The binder covered a surface made mostly of loops on its target, a C-type lectin domain-containing protein from Boreoeutheria. Aromatic side chains lay there among acidic and basic ones, next to a few strand residues.

Target sequence: MHDGNQLKKDCETVELTDSITGRKLHRISSECLEAACPESWIGFQRKCFYFSDDFKNWTFSQRFCDSHGADLVQVETIKELNFLLRYKGPYDHWIGLSRELGQPWKLINGTEWSNCFPIRGGGECAYLNDKGASSARHYTERKWICSKPDMYVQ

Starting design, an 84-residue minibinder: GAIEKFKQEMQQNRKEKEEAKNNPQAHSQLMQKMFHQRRQFIQQMRQQKKQGGIDDDEAFAQYLRQQLGDLDDEDENFIQEIVQ

Folding the sequences together gives this model.
Amino acid sequence: MHDGNQLKKDCETVELTDSITGRKLHRISSECLEAACPESWIGFQRKCFYFSDDFKNWTFSQRFCDSHGADLVQVETIKELNFLLRYKGPYDHWIGLSRELGQPWKLINGTEWSNCFPIRGGGECAYLNDKGASSARHYTERKWICSKPDMYVQ
Amino acid sequence: GAIEKFKQEMQQNRKEKEEAKNNPQAHSQLMQKMFHQRRQFIQQMRQQKKQGGIDDDEAFAQYLRQQLGDLDDEDENFIQEIVQ
Repeated sequence: MHDGNQLKKDCETVELTDSITGRKLHRISSECLEAACPESWIGFQRKCFYFSDDFKNWTFSQRFCDSHGADLVQVETIKELNFLLRYKGPYDHWIGLSRELGQPWKLINGTEWSNCFPIRGGGECAYLNDKGASSARHYTERKWICSKPDMYVQ
Repeated sequence: GAIEKFKQEMQQNRKEKEEAKNNPQAHSQLMQKMFHQRRQFIQQMRQQKKQGGIDDDEAFAQYLRQQLGDLDDEDENFIQEIVQ
């Protein structure tokens, strides 16, 4: 449940009046804490991340993420990359960067990726290993990471 | 040694993969095993390359392709991981 980036929903305060003094009191409702991310998802920097237990090809992995209102993670910053590398553990994980061989890396929506870190290998789909980003053919099987904005992002 | 052992492991894994395709728990366990076997083999081959003084990455990759024989695209990616 706990990670270093879980966001809490603002608690509603209940205004009460002390019957003896007439002073107004504010109390936090016991029901006001809501997690920023669904159960089993990990919060970081206003995003929620899901780390799979299963191994699937890239296409299945993206379909899984899509069915949960998310995409395979589209890593746009080094800070996000470093978080994912530390949190994912030892297994390789698919991420949401793909290409036609010989072409630039693209985000899920087809726009060109920023190239903020190198992606090694000669494959068409990107994944994270223990040292950074690499690539492989879409049909190989790996764990995967989904991401979506947390519930407090517009 | 290590190369022949790895070839035997890959052959056994192909059999187990077909048997496990409709059993999610068995499939997941097999994928974890295959990952650990590949990681171990990568470490062993990197050590062999260093001990043999082989600085030419492509020459070593070609040597591994000759030794391993029946590579598919999945196996080729880990060859590149060994030499990079």

All structures here were predicted, and the differences in binding came from a computational model's assessment of them, not from measurement.

At the start, binder helix 2 lay across target F55, P90, Y91 and E141, while helix 4 met target S135, R137, Y139 and T140. Each variant was made from the running best and compared with it.

## Variant 1: S28N

S28N was predicted to bind far more weakly than the start, which remained the running best. The serine, in helix 2, had only grazed target D53 and F55. The asparagine variant could not be placed reliably on the target, and such light contacts did not explain so large a loss.

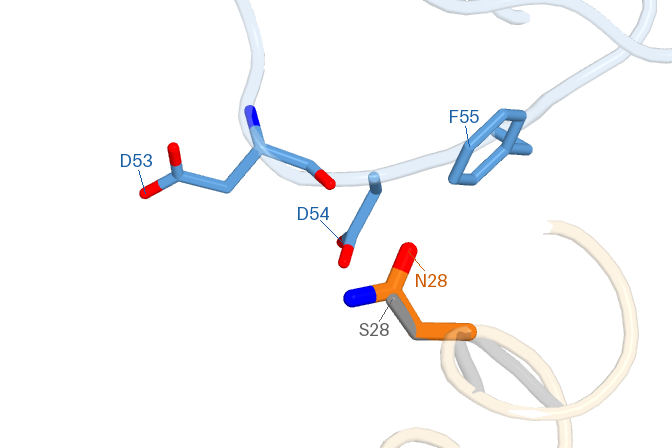
S28N overlaid on the earlier pose, with the old side chain in gray, the new one in orange, and target D53, D54 and F55 in blue. In every panel, a dashed line is a polar contact in that particular model; the text goes by what most predictions agree on, which may be fewer bonds.

## Variant 2: M31T/D73M/E74Y

With M31T/D73M/E74Y, the design was predicted to bind far worse and had no dependable pose. Binder M31 had rested against target F55 and E141, and binder E74 against target T140. Binder D73 had formed a salt bridge with target R137 and a hydrogen bond with target Y139. Losing that carboxylate was a plausible cost, though any of the changes could have contributed.

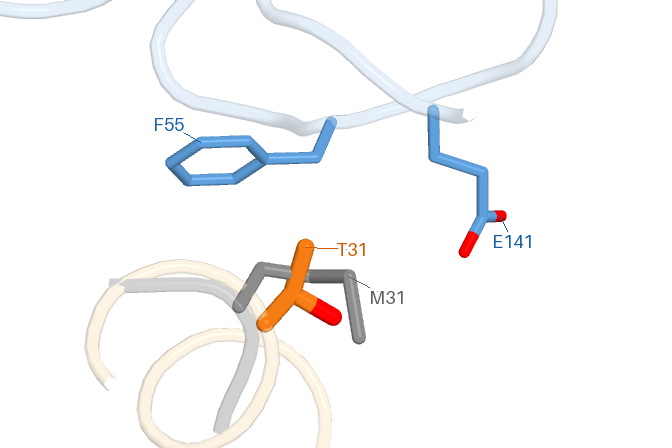
M31T overlaid on the earlier pose, beside target F55 and E141.

## Variant 3: R46E/D73E/E81H

The combination R46E/D73E/E81H was predicted to bind much more weakly. Binder R46 had sat near the like charge of target K131, so reversing it might have eased repulsion. However, the variant also lengthened the acid paired with target R137 and replaced a glutamate that brushed target Y127 and N129. No reliable structure emerged to help separate these effects.

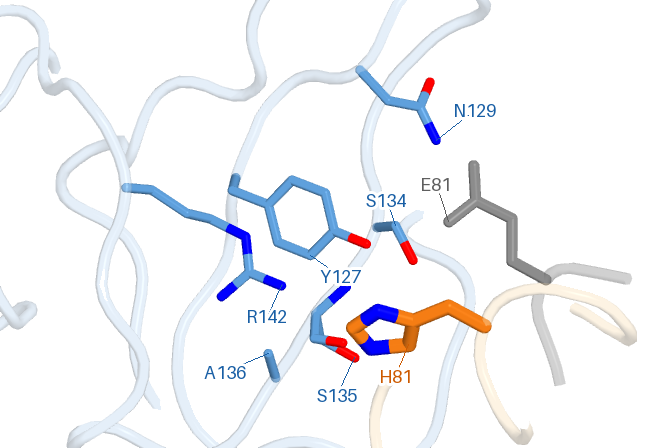
E81H overlaid on the earlier pose, near target Y127, N129 and S134.

## Variant 4: S28N/Q32H/I42K

S28N/Q32H/I42K, all in helix 2, was predicted to bind better and became the running best. Binder H32 kept the glutamine's packing against target F55 and Y91 and added a hydrogen bond to that tyrosine. Where I42 had made no lasting contact, K42 formed a salt bridge with target D130, as binder R46 now did too. Binder N28 remained peripheral.

The new polar contacts may have outweighed the losses, which included the bridge from binder K17 to target E141. No single change could be credited, but a substitution that was harmful alone was tolerated in this company.

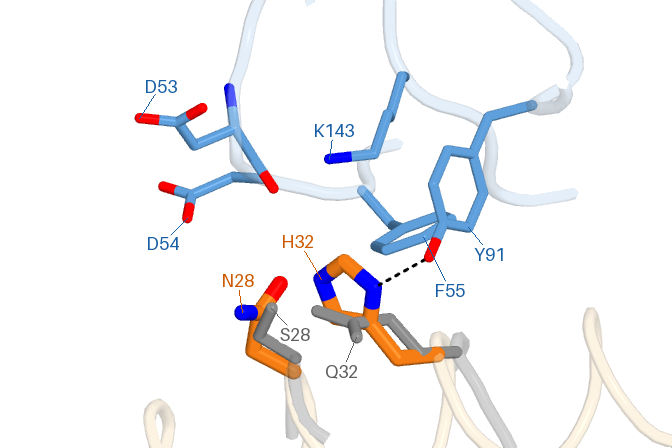
Q32H and S28N with target D53, D54, F55, Y91 and K143.

## Variant 5: N77Y

Once N77Y was added, the design was predicted to bind far worse. In the running best, this helix 4 asparagine hydrogen-bonded to target Y127. The variant had no convincing placement, perhaps because a bulky ring could not fit where a small amide had.

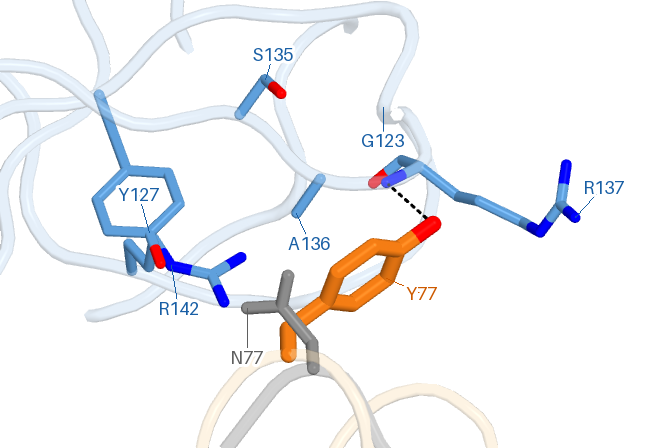
N77Y among target Y127, S135, A136 and R137.

## Variant 6: F35M

F35M was predicted to bind more weakly. The helix 2 phenylalanine had lain against target P90 and Y91, whereas methionine touched target F55 and Y91, and binder H32 lost its hydrogen bond. A flat, rigid ring probably matched the proline and tyrosine surface better than a flexible chain did.

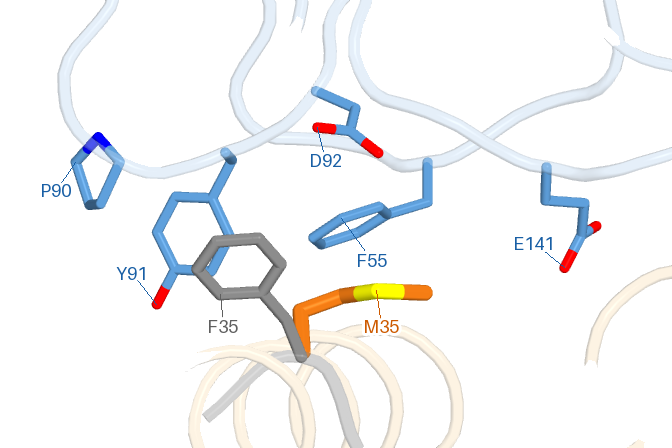
F35M beside target F55, P90 and Y91.

## Variant 7: R46H

The R46H variant was predicted to bind about as well as the running best and was not kept. Histidine only skimmed target K131, and the salt bridges from binder positions 42 and 46 to target D130 disappeared. Reduced repulsion from target K131, along with new packing of binder D73 against target Y139, may have offset those losses.

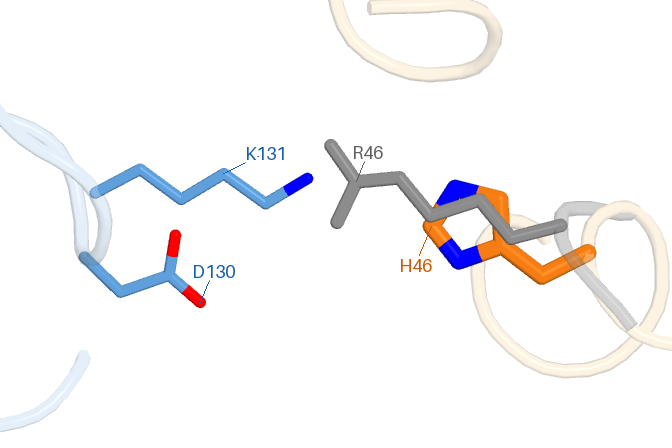
R46H with target D130 and K131.

## Variant 8: H32E

H32E was predicted to bind more tightly and was carried forward. Glutamate preserved the packing against target F55 and Y91 and the hydrogen bond to the latter, while adding a salt bridge with target K143. Binder H27 also settled against target E141. The likely advantage was gaining a charge partner without giving up the position's existing contacts.

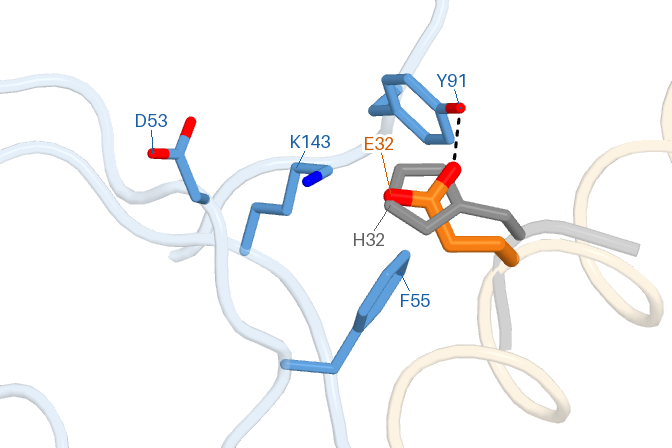
H32E among target D53, F55, Y91 and K143.

## Variant 9: E81V

With E81V, the binder was predicted to bind far more weakly, and its placement became uncertain. By now this helix 4 glutamate packed against and hydrogen-bonded to target Y127 and N129, despite the nearby negative charge of target D92. Short, nonpolar valine could not make those bonds, which apparently mattered more than relieving the repulsion.

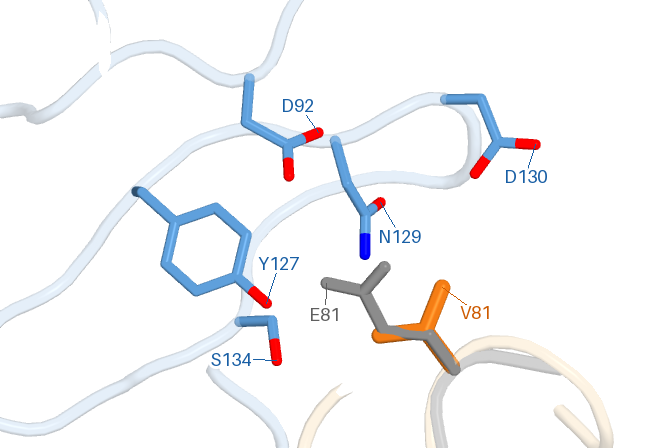
E81V overlaid on the earlier pose, near target D92, Y127 and N129.

## Variant 10: F35G

F35G gave a design predicted to bind much worse. The ring had covered target P90, Y91 and D92, and glycine held no stable contact. The binder shifted, and its E32 lost both the hydrogen bond to target Y91 and the bridge to target K143. This suggested that the ring helped position its neighbours, although glycine may also have loosened the helix.

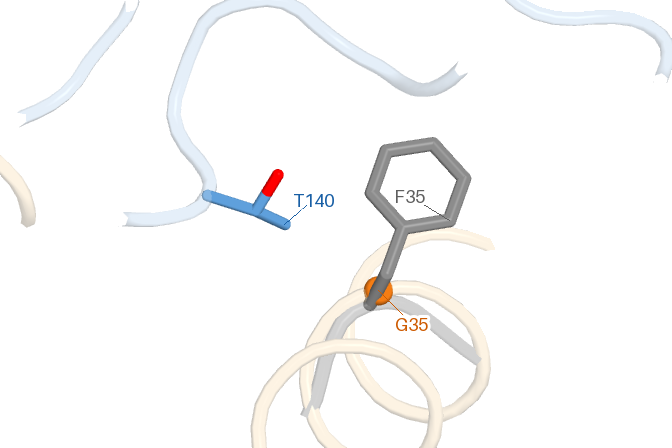
F35G with target T140, the old binder overlaid on the new pose.

## Variant 11: N28W

N28W left predicted binding essentially unchanged, so asparagine stayed. It had hydrogen-bonded to the backbone of target F55, while tryptophan bonded to the backbone of target D53 and leaned on D54 and F55. Packing was lost between binder H27 and target E141 and between binder F35 and target D92, possibly cancelling the benefit of the larger ring.

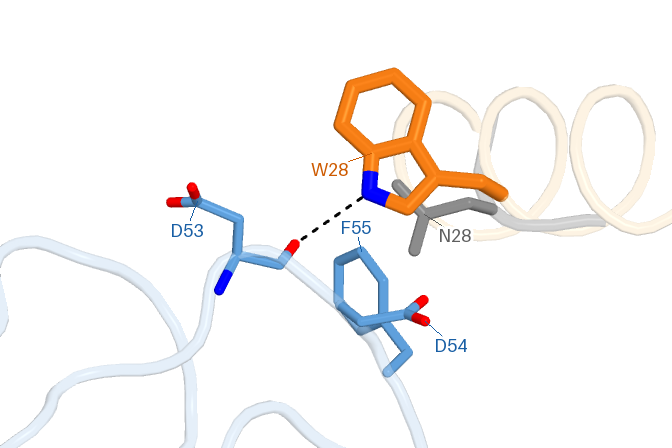
N28W beside target D53, D54 and F55.

## Variant 12: E81H

On its own, E81H was predicted to bind far worse, with no trustworthy pose. Histidine can form hydrogen bonds, but it differs from glutamate in shape and is mostly neutral. Polarity alone therefore seemed insufficient to engage target Y127 and N129.

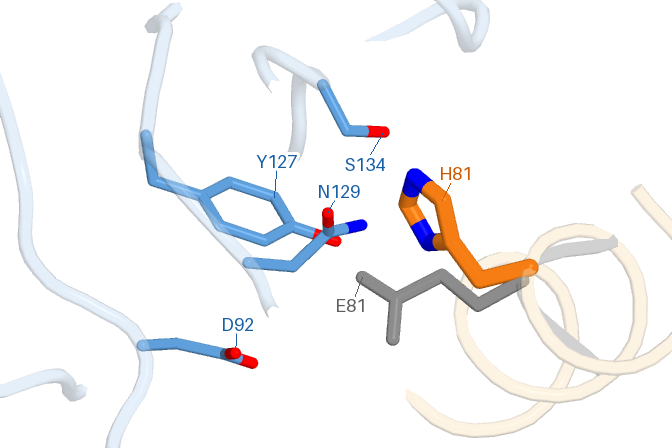
E81H overlaid on the earlier pose, with target D92, Y127, N129 and S134.

## Variant 13: F78L

The F78L variant was predicted to bind better and became the running best. Neither side chain at this helix 4 position touched the target consistently. Nearby, however, binder D73 gained packing against target R137 and Y139, and binder E74 gained a hydrogen bond to target T140, while binder H27 lost its packing against target E141. The effect was presumably indirect, with leucine letting helix 4 sit more favorably.

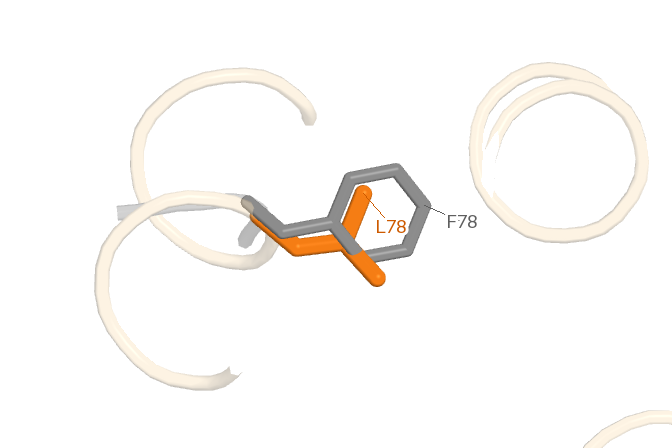
F78L, with no target residue close enough to be drawn.

## Variant 14: K42M

After K42M, the design was predicted to bind more weakly. Methionine has much of lysine's length but no charge, and the salt bridge to target D130 vanished. Binder R46 also lost its bridge to that aspartate and its packing against target K131. The lysine's charge thus appeared to support a small network of contacts.

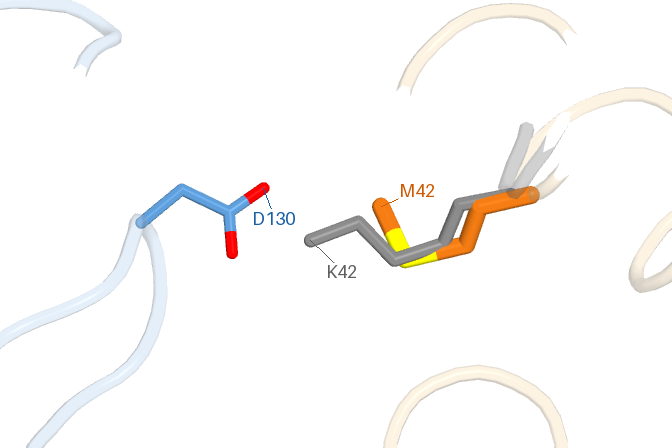
K42M with target D130.

## Variant 15: E32D/E74H/E81R

E32D/E74H/E81R was predicted to bind far worse and could not be positioned with confidence. It shortened the acid that reached target K143, removed the one paired with target R142, and put arginine beside target Y127 and N129. A positive residue at binder position 81 might have complemented target D92 and D130, but any such benefit did not rescue this combination.

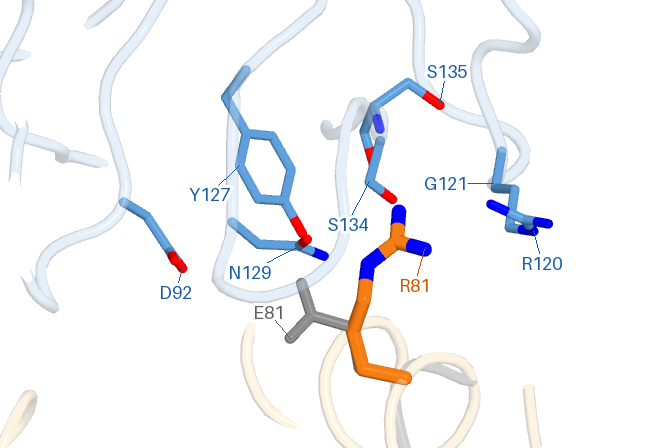
E81R overlaid on the earlier pose, near target D92, R120, Y127 and N129.

## Variant 16: E32H/D73E/E74D

The design carrying E32H/D73E/E74D was predicted to bind much more weakly. Binder H32 lacked the bridge to target K143. The two swapped acids kept their bridges to target R137 and R142, but binder E73 lost contact with target Y139, and binder D74 made no hydrogen bond to target T140. Acid length seemed to matter for these hydrogen bonds, although its share of the overall loss was not isolated.

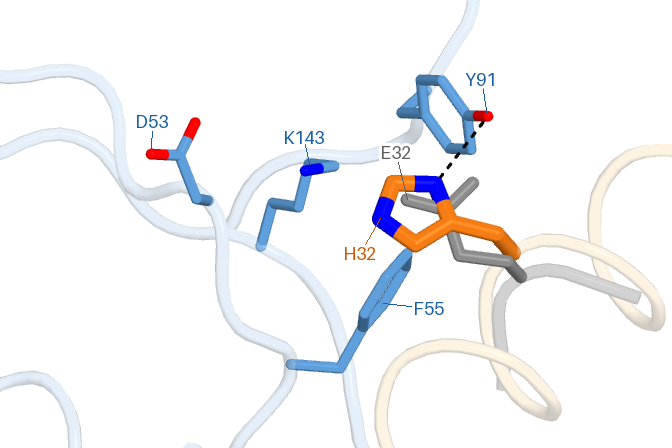
E32H with target D53, F55, Y91 and K143.

## Variant 17: H36Q

H36Q was predicted to bind about equally well and was not retained. Glutamine kept this helix 2 position's hydrogen bond to target Y91 but not its packing, and binder D73 lost its packing against target Y139. The hydrogen bond may have been the more useful part of the histidine's contribution.

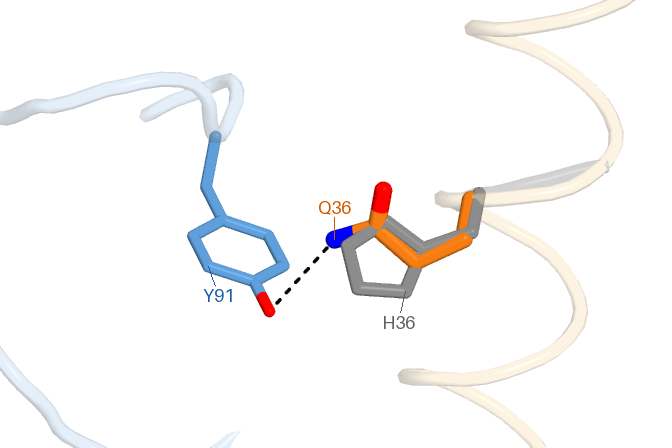
H36Q beside target Y91.

## Variant 18: F35R/E74Y/E81L

With F35R/E74Y/E81L, the binder was predicted to bind far worse, and no credible pose remained. A charged chain replaced the ring on target P90 and Y91, tyrosine replaced the acid facing target R142, and leucine offered no side-chain hydrogen bonds to target Y127 or N129. Each was a plausible liability.

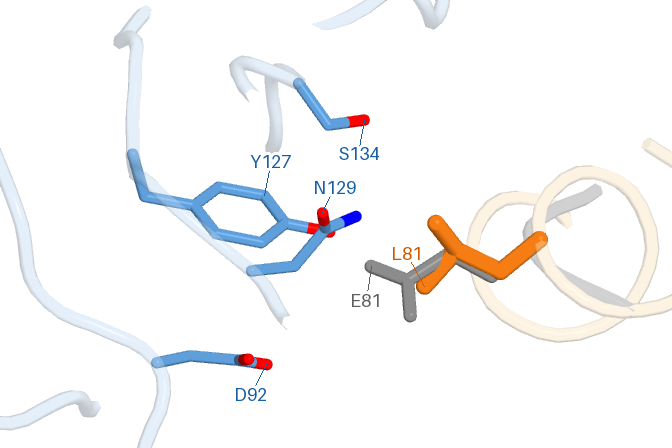
E81L overlaid on the earlier pose, beside target D92, Y127, N129 and S134.

## What the predictions favored

The best design overall was variant 13, which carried S28N/Q32E/I42K/F78L relative to the start. It was predicted to bind far more tightly than the starting design, with a confidently modelled interface.

Final sequence: GAIEKFKQEMQQNRKEKEEAKNNPQAHNQLMEKMFHQRRQFKQQMRQQKKQGGIDDDEAFAQYLRQQLGDLDDEDENLIQEIVQ

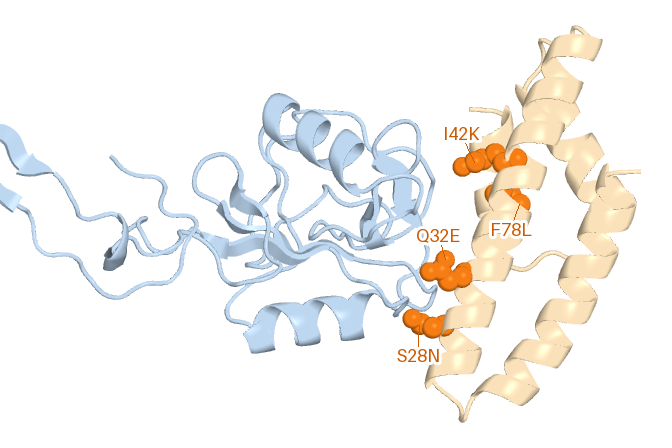
The whole final complex, with the target in pale blue, the binder in pale orange and the side chains that differ from the start as orange spheres.

On binder helix 2, the predictions favored phenylalanine at 35 against target P90 and Y91, glutamate at 32 reaching target Y91 and K143, and lysine at 42 facing target D130. Binder positions 36 and 46 tolerated the polar replacements tried, while the response at 28 depended on context.

On helix 4, they favored aspartate at 73 for target R137 and Y139, and glutamate at 74 for target T140 and R142, though both positions were changed only in combinations. Target Y127 was best served by a small amide at binder position 77 and glutamate at 81, which also engaged target N129. Leucine was preferred to phenylalanine at binder position 78, despite making no steady contact.

The predictions argued against removing the binder's ring at 35, neutralizing 42, adding bulk at 77, or replacing the glutamate at 81 merely because it sat near other acids.